The target was a DUF1127 domain-containing protein from Tropicimonas, possibly a single domain of it, with this sequence: MAMNDVALGTLPGVSPLRTLRANFADWRRRRAIFWQTYRELDSMSDRELADLRMCRADFYYLAKCKAEAAV

Its site was mostly helical, and the binder, a nanobody, began as: QVQLQESGGGLVQPGGSLRLSCAASGRTSSRLLMGWFRQAPGKGREFVASITWSDGSTDYTDSVKGRFTISRDNAKNTMYLQMNNLKPEDTATYYCARIFRALGGLPWELGAHWGQGTQVTVSS

Co-folded model of the target and the binder:
Amino acid sequence: MAMNDVALGTLPGVSPLRTLRANFADWRRRRAIFWQTYRELDSMSDRELADLRMCRADFYYLAKCKAEAAV
Amino acid sequence: QVQLQESGGGLVQPGGSLRLSCAASGRTSSRLLMGWFRQAPGKGREFVASITWSDGSTDYTDSVKGRFTISRDNAKNTMYLQMNNLKPEDTATYYCARIFRALGGLPWELGAHWGQGTQVTVSS
């Protein structure tokens, strides 16, 4: 694995630091989406939940699905 | 407490028009997306159109753009789908659905509340 890619056609950002930064940025984005979604779900009244046939027990799962769907 | 009642389906010739209605009993929250899906025999349920209840912004699947118009009447808690220039490929059972807006982008099966459906048949 080369730190400097001087040859044509060398593809990967094979630096472990670039891969770690990308994974961390993705993790931060998913975490932010998770908590934003969870807070919005938790802000619903019991009446709103009943109208949508939802229960609070599903909030973690739904927020997790939303965060994962965001790539 | 809340029920979704679809109406307006029927048989129509190609090129014809139909207007579907979806009435919700009870109050509709500004925090909802409402939408129409359709399911042809032997196929999965397909998104057709949605409307954000608070501001009326709309989204359509490509195959219906320019032919179908979704709208809402806040006072009646009713969503409409005006279907013009109908084609045989539009034949399906049409379902009304609503979902909490924060769950947009998920498959609606995960968190949406569904109506029972109305049949639309387009044949010559």

The target offered hydrophobic side chains (Leu41, Met44, Leu52, Leu62) among acidic ones (Glu40, Glu48, Asp51) and basic ones (Arg47, Arg53, Lys66). The nanobody met them mainly through its CDR1 and CDR3 loops. Numbering is sequential along each chain. Mutated residues are always the binder's, and the residues they touch are the target's. All structures and mutation effects were inferred from computer predictions, not measured.

The first candidate changed arginine 31 to isoleucine in CDR1 and leucine 110 to isoleucine in CDR3. Arg31 had hydrogen-bonded to Ser43 and formed a salt bridge with Glu48, while Leu110 touched Cys65. Predicted binding was weaker than for the starting design, which remained the incumbent, the best so far. No reliable pose emerged to explain why.

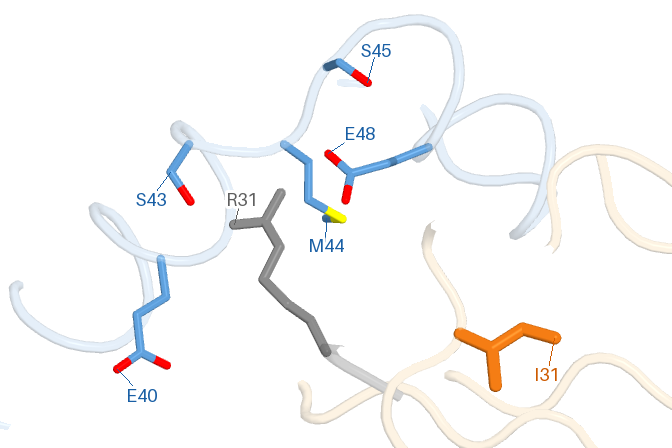
Arginine 31 to isoleucine, overlaid on the starting pose near target Ser43 and Glu48, with the old side chain gray, the new orange and target residues blue. Here and below, any dashes link polar atoms that lie close in one sampled model; a bond that most other predictions lack is treated as absent in the text.

Next, arginine 31 to proline was paired with arginine 98 to lysine, at a CDR3 position that grazed Asp51 and Leu52. Computed binding went down, and the pose was uncertain. Proline restricts the backbone, but its part could not be isolated.

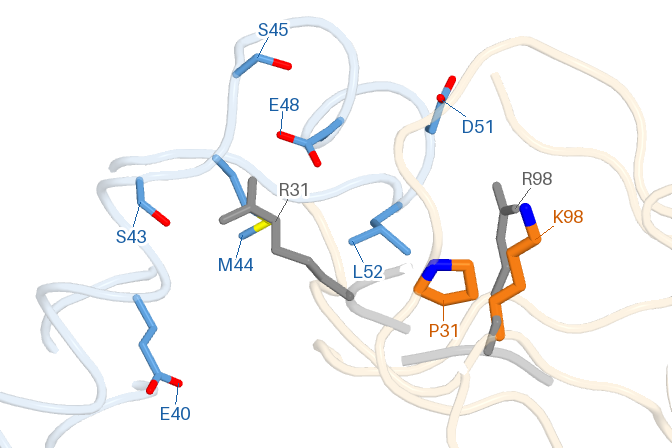
Arginine 31 to proline and arginine 98 to lysine, overlaid near target Glu48, Asp51 and Leu52.

Arginine 31 to asparagine came with arginine 101 to serine, replacing a CDR3 residue that had no steady partner. The predicted effect was negative. Two positive charges were gone, though without a dependable pose their role remained unclear.

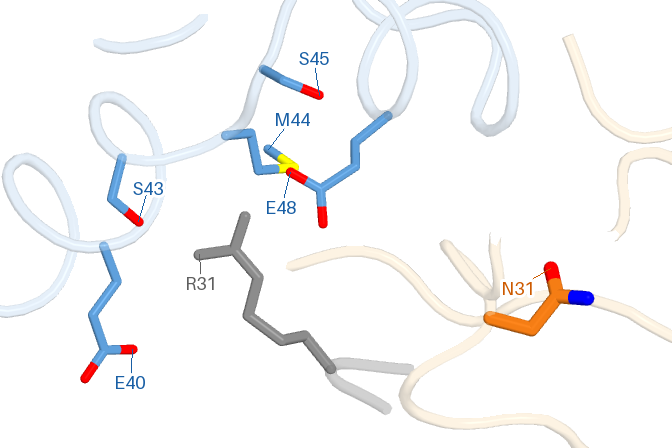
Arginine 31 to asparagine, overlaid near target Ser43 and Glu48.

Another candidate combined arginine 31 to phenylalanine with leucine 106 to glutamate. In CDR3, Leu106 had rested against Cys65 and Lys66. The modelled interaction got weaker, with no trustworthy pose. Putting a charge at a hydrophobic contact may have contributed.

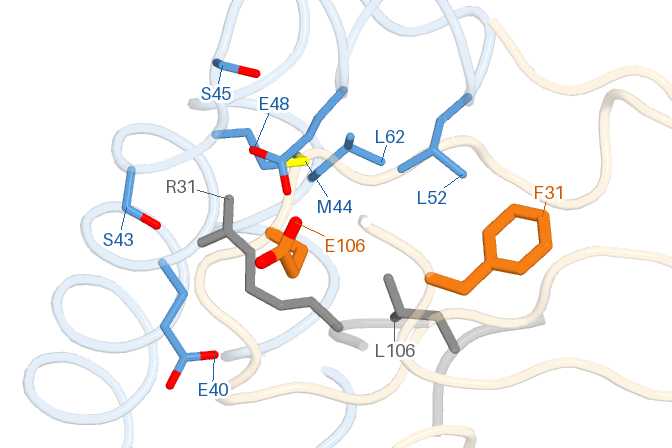
Arginine 31 to phenylalanine and leucine 106 to glutamate, overlaid with target Glu48 and Leu62.

Leucine 106 to glutamine accompanied histidine 113 to aspartate, where the CDR3 histidine had leaned on Arg53. This candidate was predicted to bind worse and could not be placed reliably. Any attraction between aspartate and that arginine was apparently insufficient.

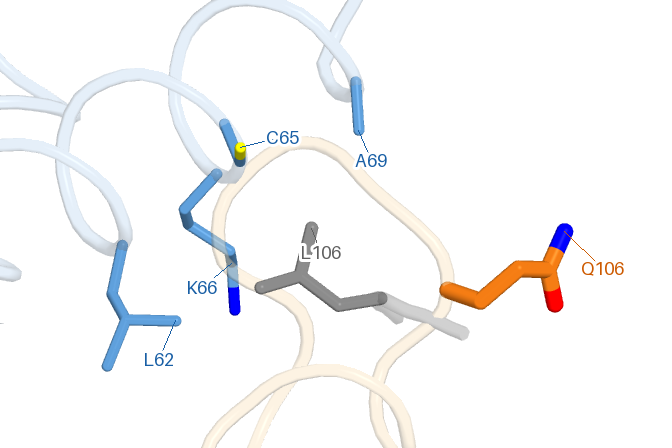
Leucine 106 to glutamine, overlaid near target Cys65 and Lys66.

Phenylalanine 100 to isoleucine and leucine 103 to tyrosine both altered CDR3. Phe100 had contacted Glu40, Leu41, Met44 and Leu52, and Leu103 had contacted Leu41 and Leu62. Predicted binding weakened. The pose was unresolved, so a shape mismatch was only a possibility.

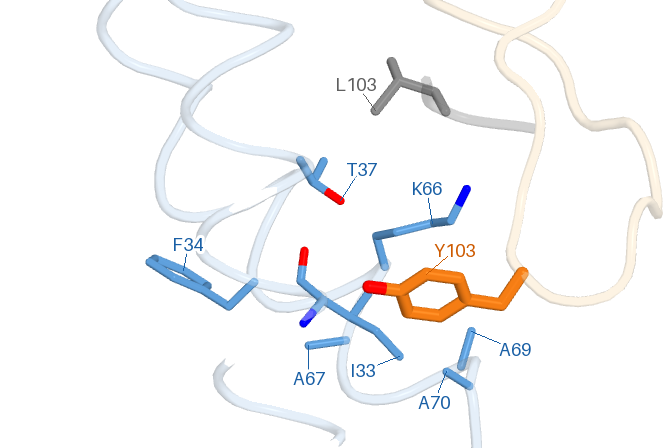
Leucine 103 to tyrosine, overlaid near target Thr37 and Lys66.

Arginine 31 to leucine and leucine 103 to valine replaced the partner of target Glu48 and shortened that of Leu41 and Leu62. Computed binding fell, again leaving the geometry in doubt. Valine perhaps lacked the reach.

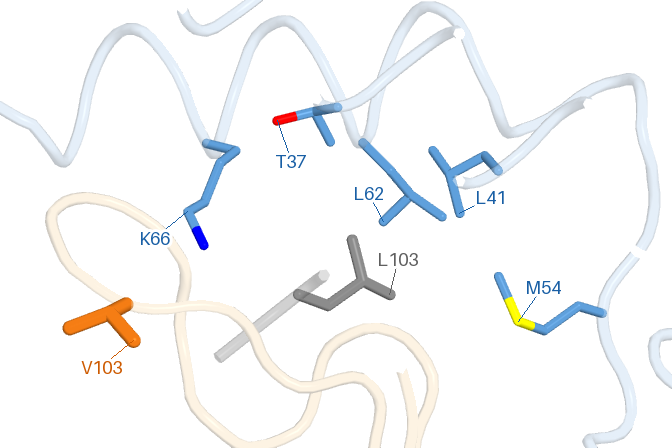
Leucine 103 to valine, overlaid near target Leu41 and Leu62.

Phenylalanine 100 to alanine removed the ring lying against Leu41, Met44 and Leu52, while glycine 104 to alanine altered a CDR3 residue whose backbone hydrogen-bonded to Lys66. The candidate was predicted to bind better and became the incumbent. Ala100 touched only Met44, Ala104 kept the backbone bond, and binder Ala102 gained Leu41. Less bulk may have let the loop settle, or replacing glycine may have stiffened it.

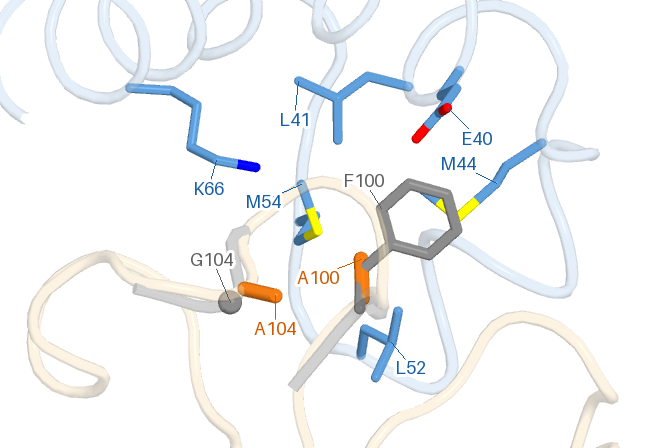
Phenylalanine 100 to alanine and glycine 104 to alanine, with target Leu41, Met44 and Lys66.

On that background came alanine 102 to lysine and glycine 111 to isoleucine, both in CDR3. Ala102 had sat against Glu40 and Leu41, its backbone bonded to Lys66, and Gly111 had brushed Leu52 and Met54. Predicted binding was far weaker. No credible pose remained, and crowding at either small position was a plausible cause.

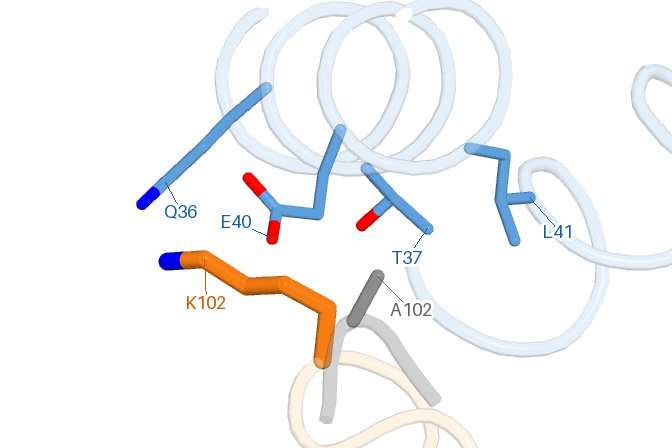
Alanine 102 to lysine, with target Thr37, Glu40 and Leu41.

Leucine 32 to asparagine, in CDR1, and histidine 113 to glycine replaced residues touching Leu52 and Arg53, respectively. Computed binding was about unchanged, and the incumbent stayed. Asn32 only skimmed Leu52, Gly113 had no steady contact, and binder Val2 lost a backbone bond to Arg53. A new backbone bond from binder Arg27 to Asp51 may have compensated.

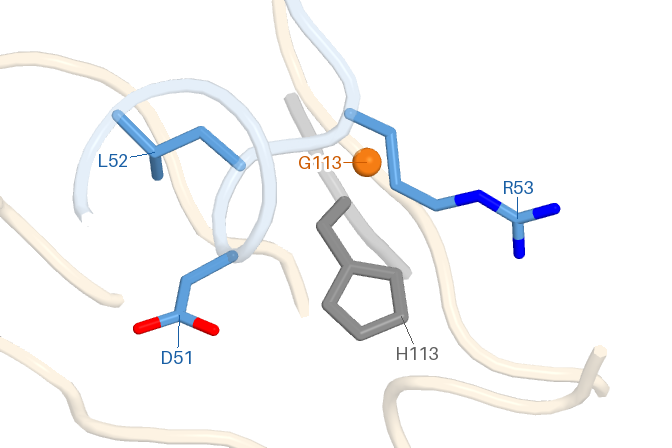
Histidine 113 to glycine, with target Asp51, Leu52 and Arg53.

Arginine 31 to lysine was tried with leucine 32 to phenylalanine. Arg31 had engaged Ser43, Met44 and Glu48, and Leu32 only Leu52. The modelled interaction got stronger, and both mutations were kept. Lys31 retained the salt bridge and the Met44 contact and bonded to the Ser43 backbone. Phe32 spread across Glu48, Asp51 and Leu52, and binder Arg27 now met Arg47. The ring's broader coverage offered one possible explanation.

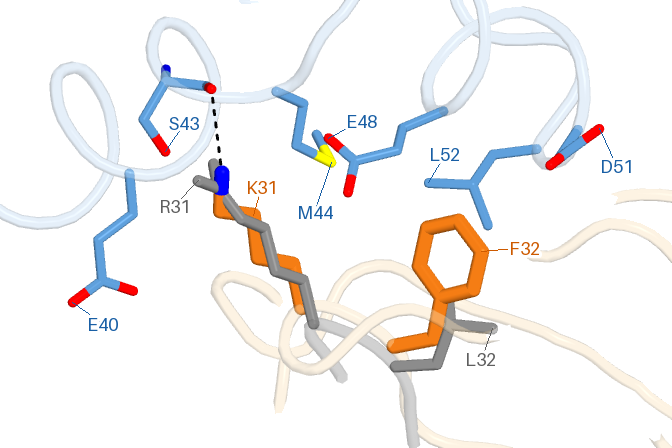
Arginine 31 to lysine and leucine 32 to phenylalanine, with target Glu48, Asp51 and Leu52.

The following candidate carried arginine 27 to glutamate, in CDR1, and leucine 106 to glutamate. Arg27 had lain against the like-charged Arg47, and Leu106 against Cys65 and Lys66. The predicted effect was negative. Glu27 formed a salt bridge with Arg47, but Glu106 scarcely reached the target, binder Ala100 lost Met44, and binder Ala102 lost its bond to Lys66. Loosening CDR3 probably outweighed the improved charge pairing.

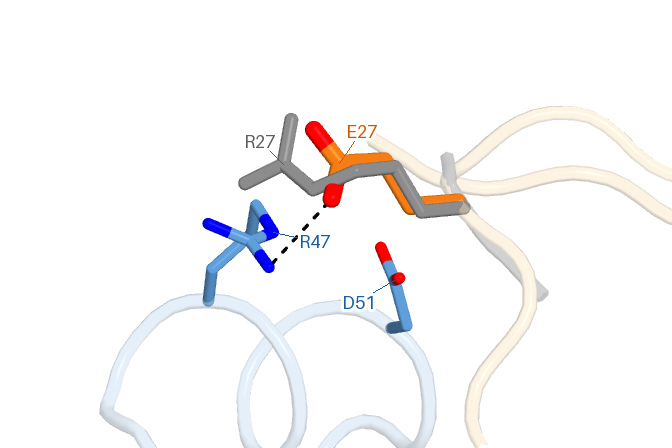
Arginine 27 to glutamate, with target Arg47 and Asp51.

Lysine 31 to serine shortened the partner of Ser43, Met44 and Glu48, while alanine 102 to proline altered that of Glu40, Leu41 and Lys66. Computed binding went down. Pro102 preserved those contacts, whereas Ser31 made only glancing ones, suggesting that the loss lay in CDR1.

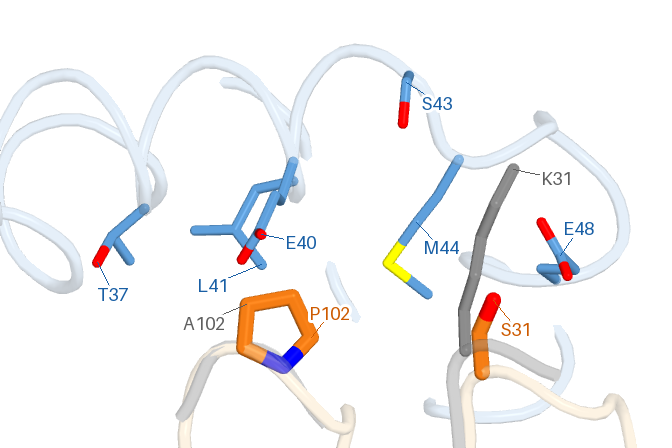
Lysine 31 to serine and alanine 102 to proline, with target Glu40, Leu41, Met44 and Glu48.

Phenylalanine 32 to leucine removed the ring covering Glu48, Asp51 and Leu52, and alanine 104 to serine added a hydroxyl to a residue bonded to Lys66. Predicted binding held about level, and neither was adopted. Leu32 touched only Leu52, Ser104 kept the backbone bond, and binder His113 gained a bond to the Asp51 backbone. The ring thus seemed dispensable in this combination.

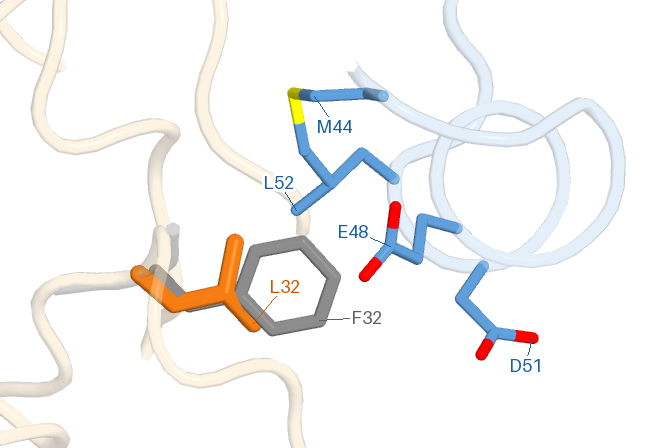
Phenylalanine 32 to leucine, with target Glu48, Asp51 and Leu52.

Arginine 98 to lysine was then paired with alanine 104 to tryptophan. In the incumbent, Arg98 lay against Asp51 and Leu52 and bonded to the Asp51 backbone, while Ala104 bonded to Lys66. The modelled interaction weakened. Lys98 traded the hydrogen bond for a salt bridge with Asp51, and Trp104 kept its bond but added nothing. Arginine's broad, flat tip may have fitted better, or tryptophan's bulk may have been costly.

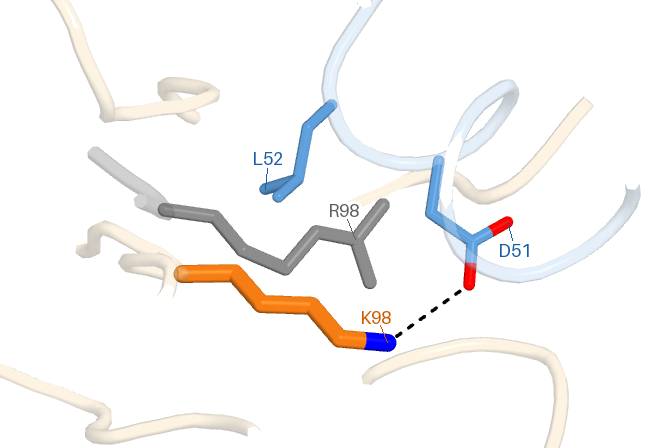
Arginine 98 to lysine, with target Asp51 and Leu52.

Lysine 31 to leucine and alanine 100 to asparagine changed two neighbours of target Met44, the first also bonded to Ser43 and Glu48. This pair was predicted to bind worse. Leu31 kept only Met44, although Asn100 added Leu41 and binder Arg101 gained a salt bridge with Glu40. Burying a polar amide, or losing lysine's bonds, may have cost more.

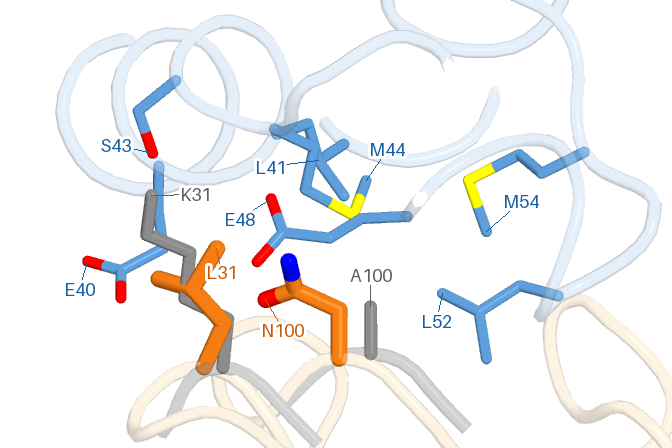
Lysine 31 to leucine and alanine 100 to asparagine, with target Leu41, Met44 and Glu48.

Arginine 27 to proline and lysine 31 to methionine removed two positive charges, one beside Arg47 and one paired with Glu48. Computed binding went up, giving a new incumbent. Pro27 only grazed Asp51, Met31 lay along Glu40 and Met44, and binder His113 gained hydrogen bonds to Arg53 and the Asp51 backbone. Relieved repulsion and methionine's long, flexible chain could each have helped.

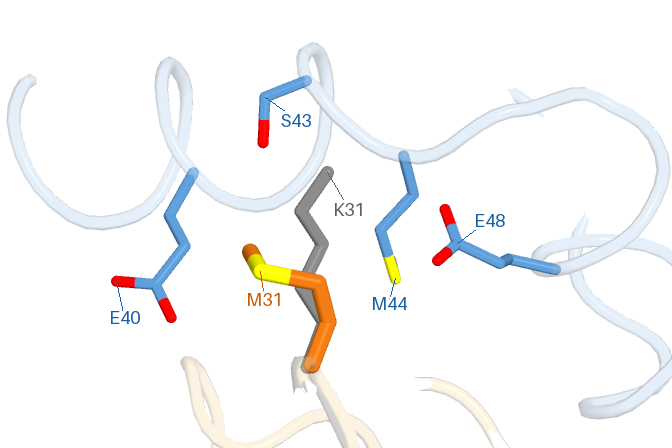
Lysine 31 to methionine, with target Glu40, Met44 and Glu48.

Alanine 100 to leucine and leucine 110 to tyrosine enlarged residues touching Met44 and Cys65, respectively. Predicted binding was much weaker. Leu100 added Leu52 and Met54, and Tyr110 reached Met54, Asp58 and Leu62, but binder Ser29 lost its hydrogen bond to Glu48 and binder Met31 lost Glu40. Extra bulk in CDR3 may have pushed CDR1 away.

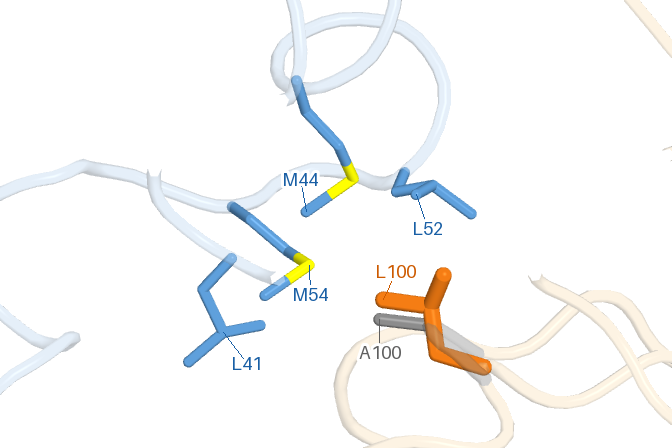
Alanine 100 to leucine, with target Met44, Leu52 and Met54.

The best design therefore carried Pro27, Met31, Phe32, Ala100 and Ala104. It had a confidently modelled interface and was predicted to bind far better than the start. Its sequence was: QVQLQESGGGLVQPGGSLRLSCAASGPTSSMFLMGWFRQAPGKGREFVASITWSDGSTDYTDSVKGRFTISRDNAKNTMYLQMNNLKPEDTATYYCARIARALAGLPWELGAHWGQGTQVTVSS

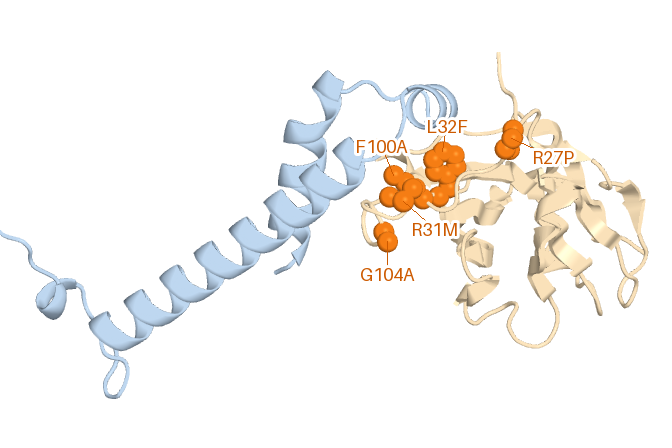
The final complex, with the target pale blue, the binder pale orange and the mutated side chains as orange spheres.

Because mutations came in pairs, the lessons for single positions remained tentative. In CDR1, the predictions favored a long side chain at 31 against target Met44, with the salt bridge optional, and phenylalanine or leucine at 32 over Leu52. They also favored keeping binder Ser29 bonded to Glu48, and possibly a neutral residue at 27.

In CDR3, they favored small residues at 100, 102 and 104, with the latter two offering backbone bonds to target Lys66. Leucines at 103, 106 and 110 covered Leu41, Leu62 and Cys65, while binder Arg98 and the more replaceable His113 held the stretch from Asp51 to Arg53. The predictions argued against polar residues at 106, a short side chain at 31, and added bulk at CDR3's small positions, even when that bulk made new contacts.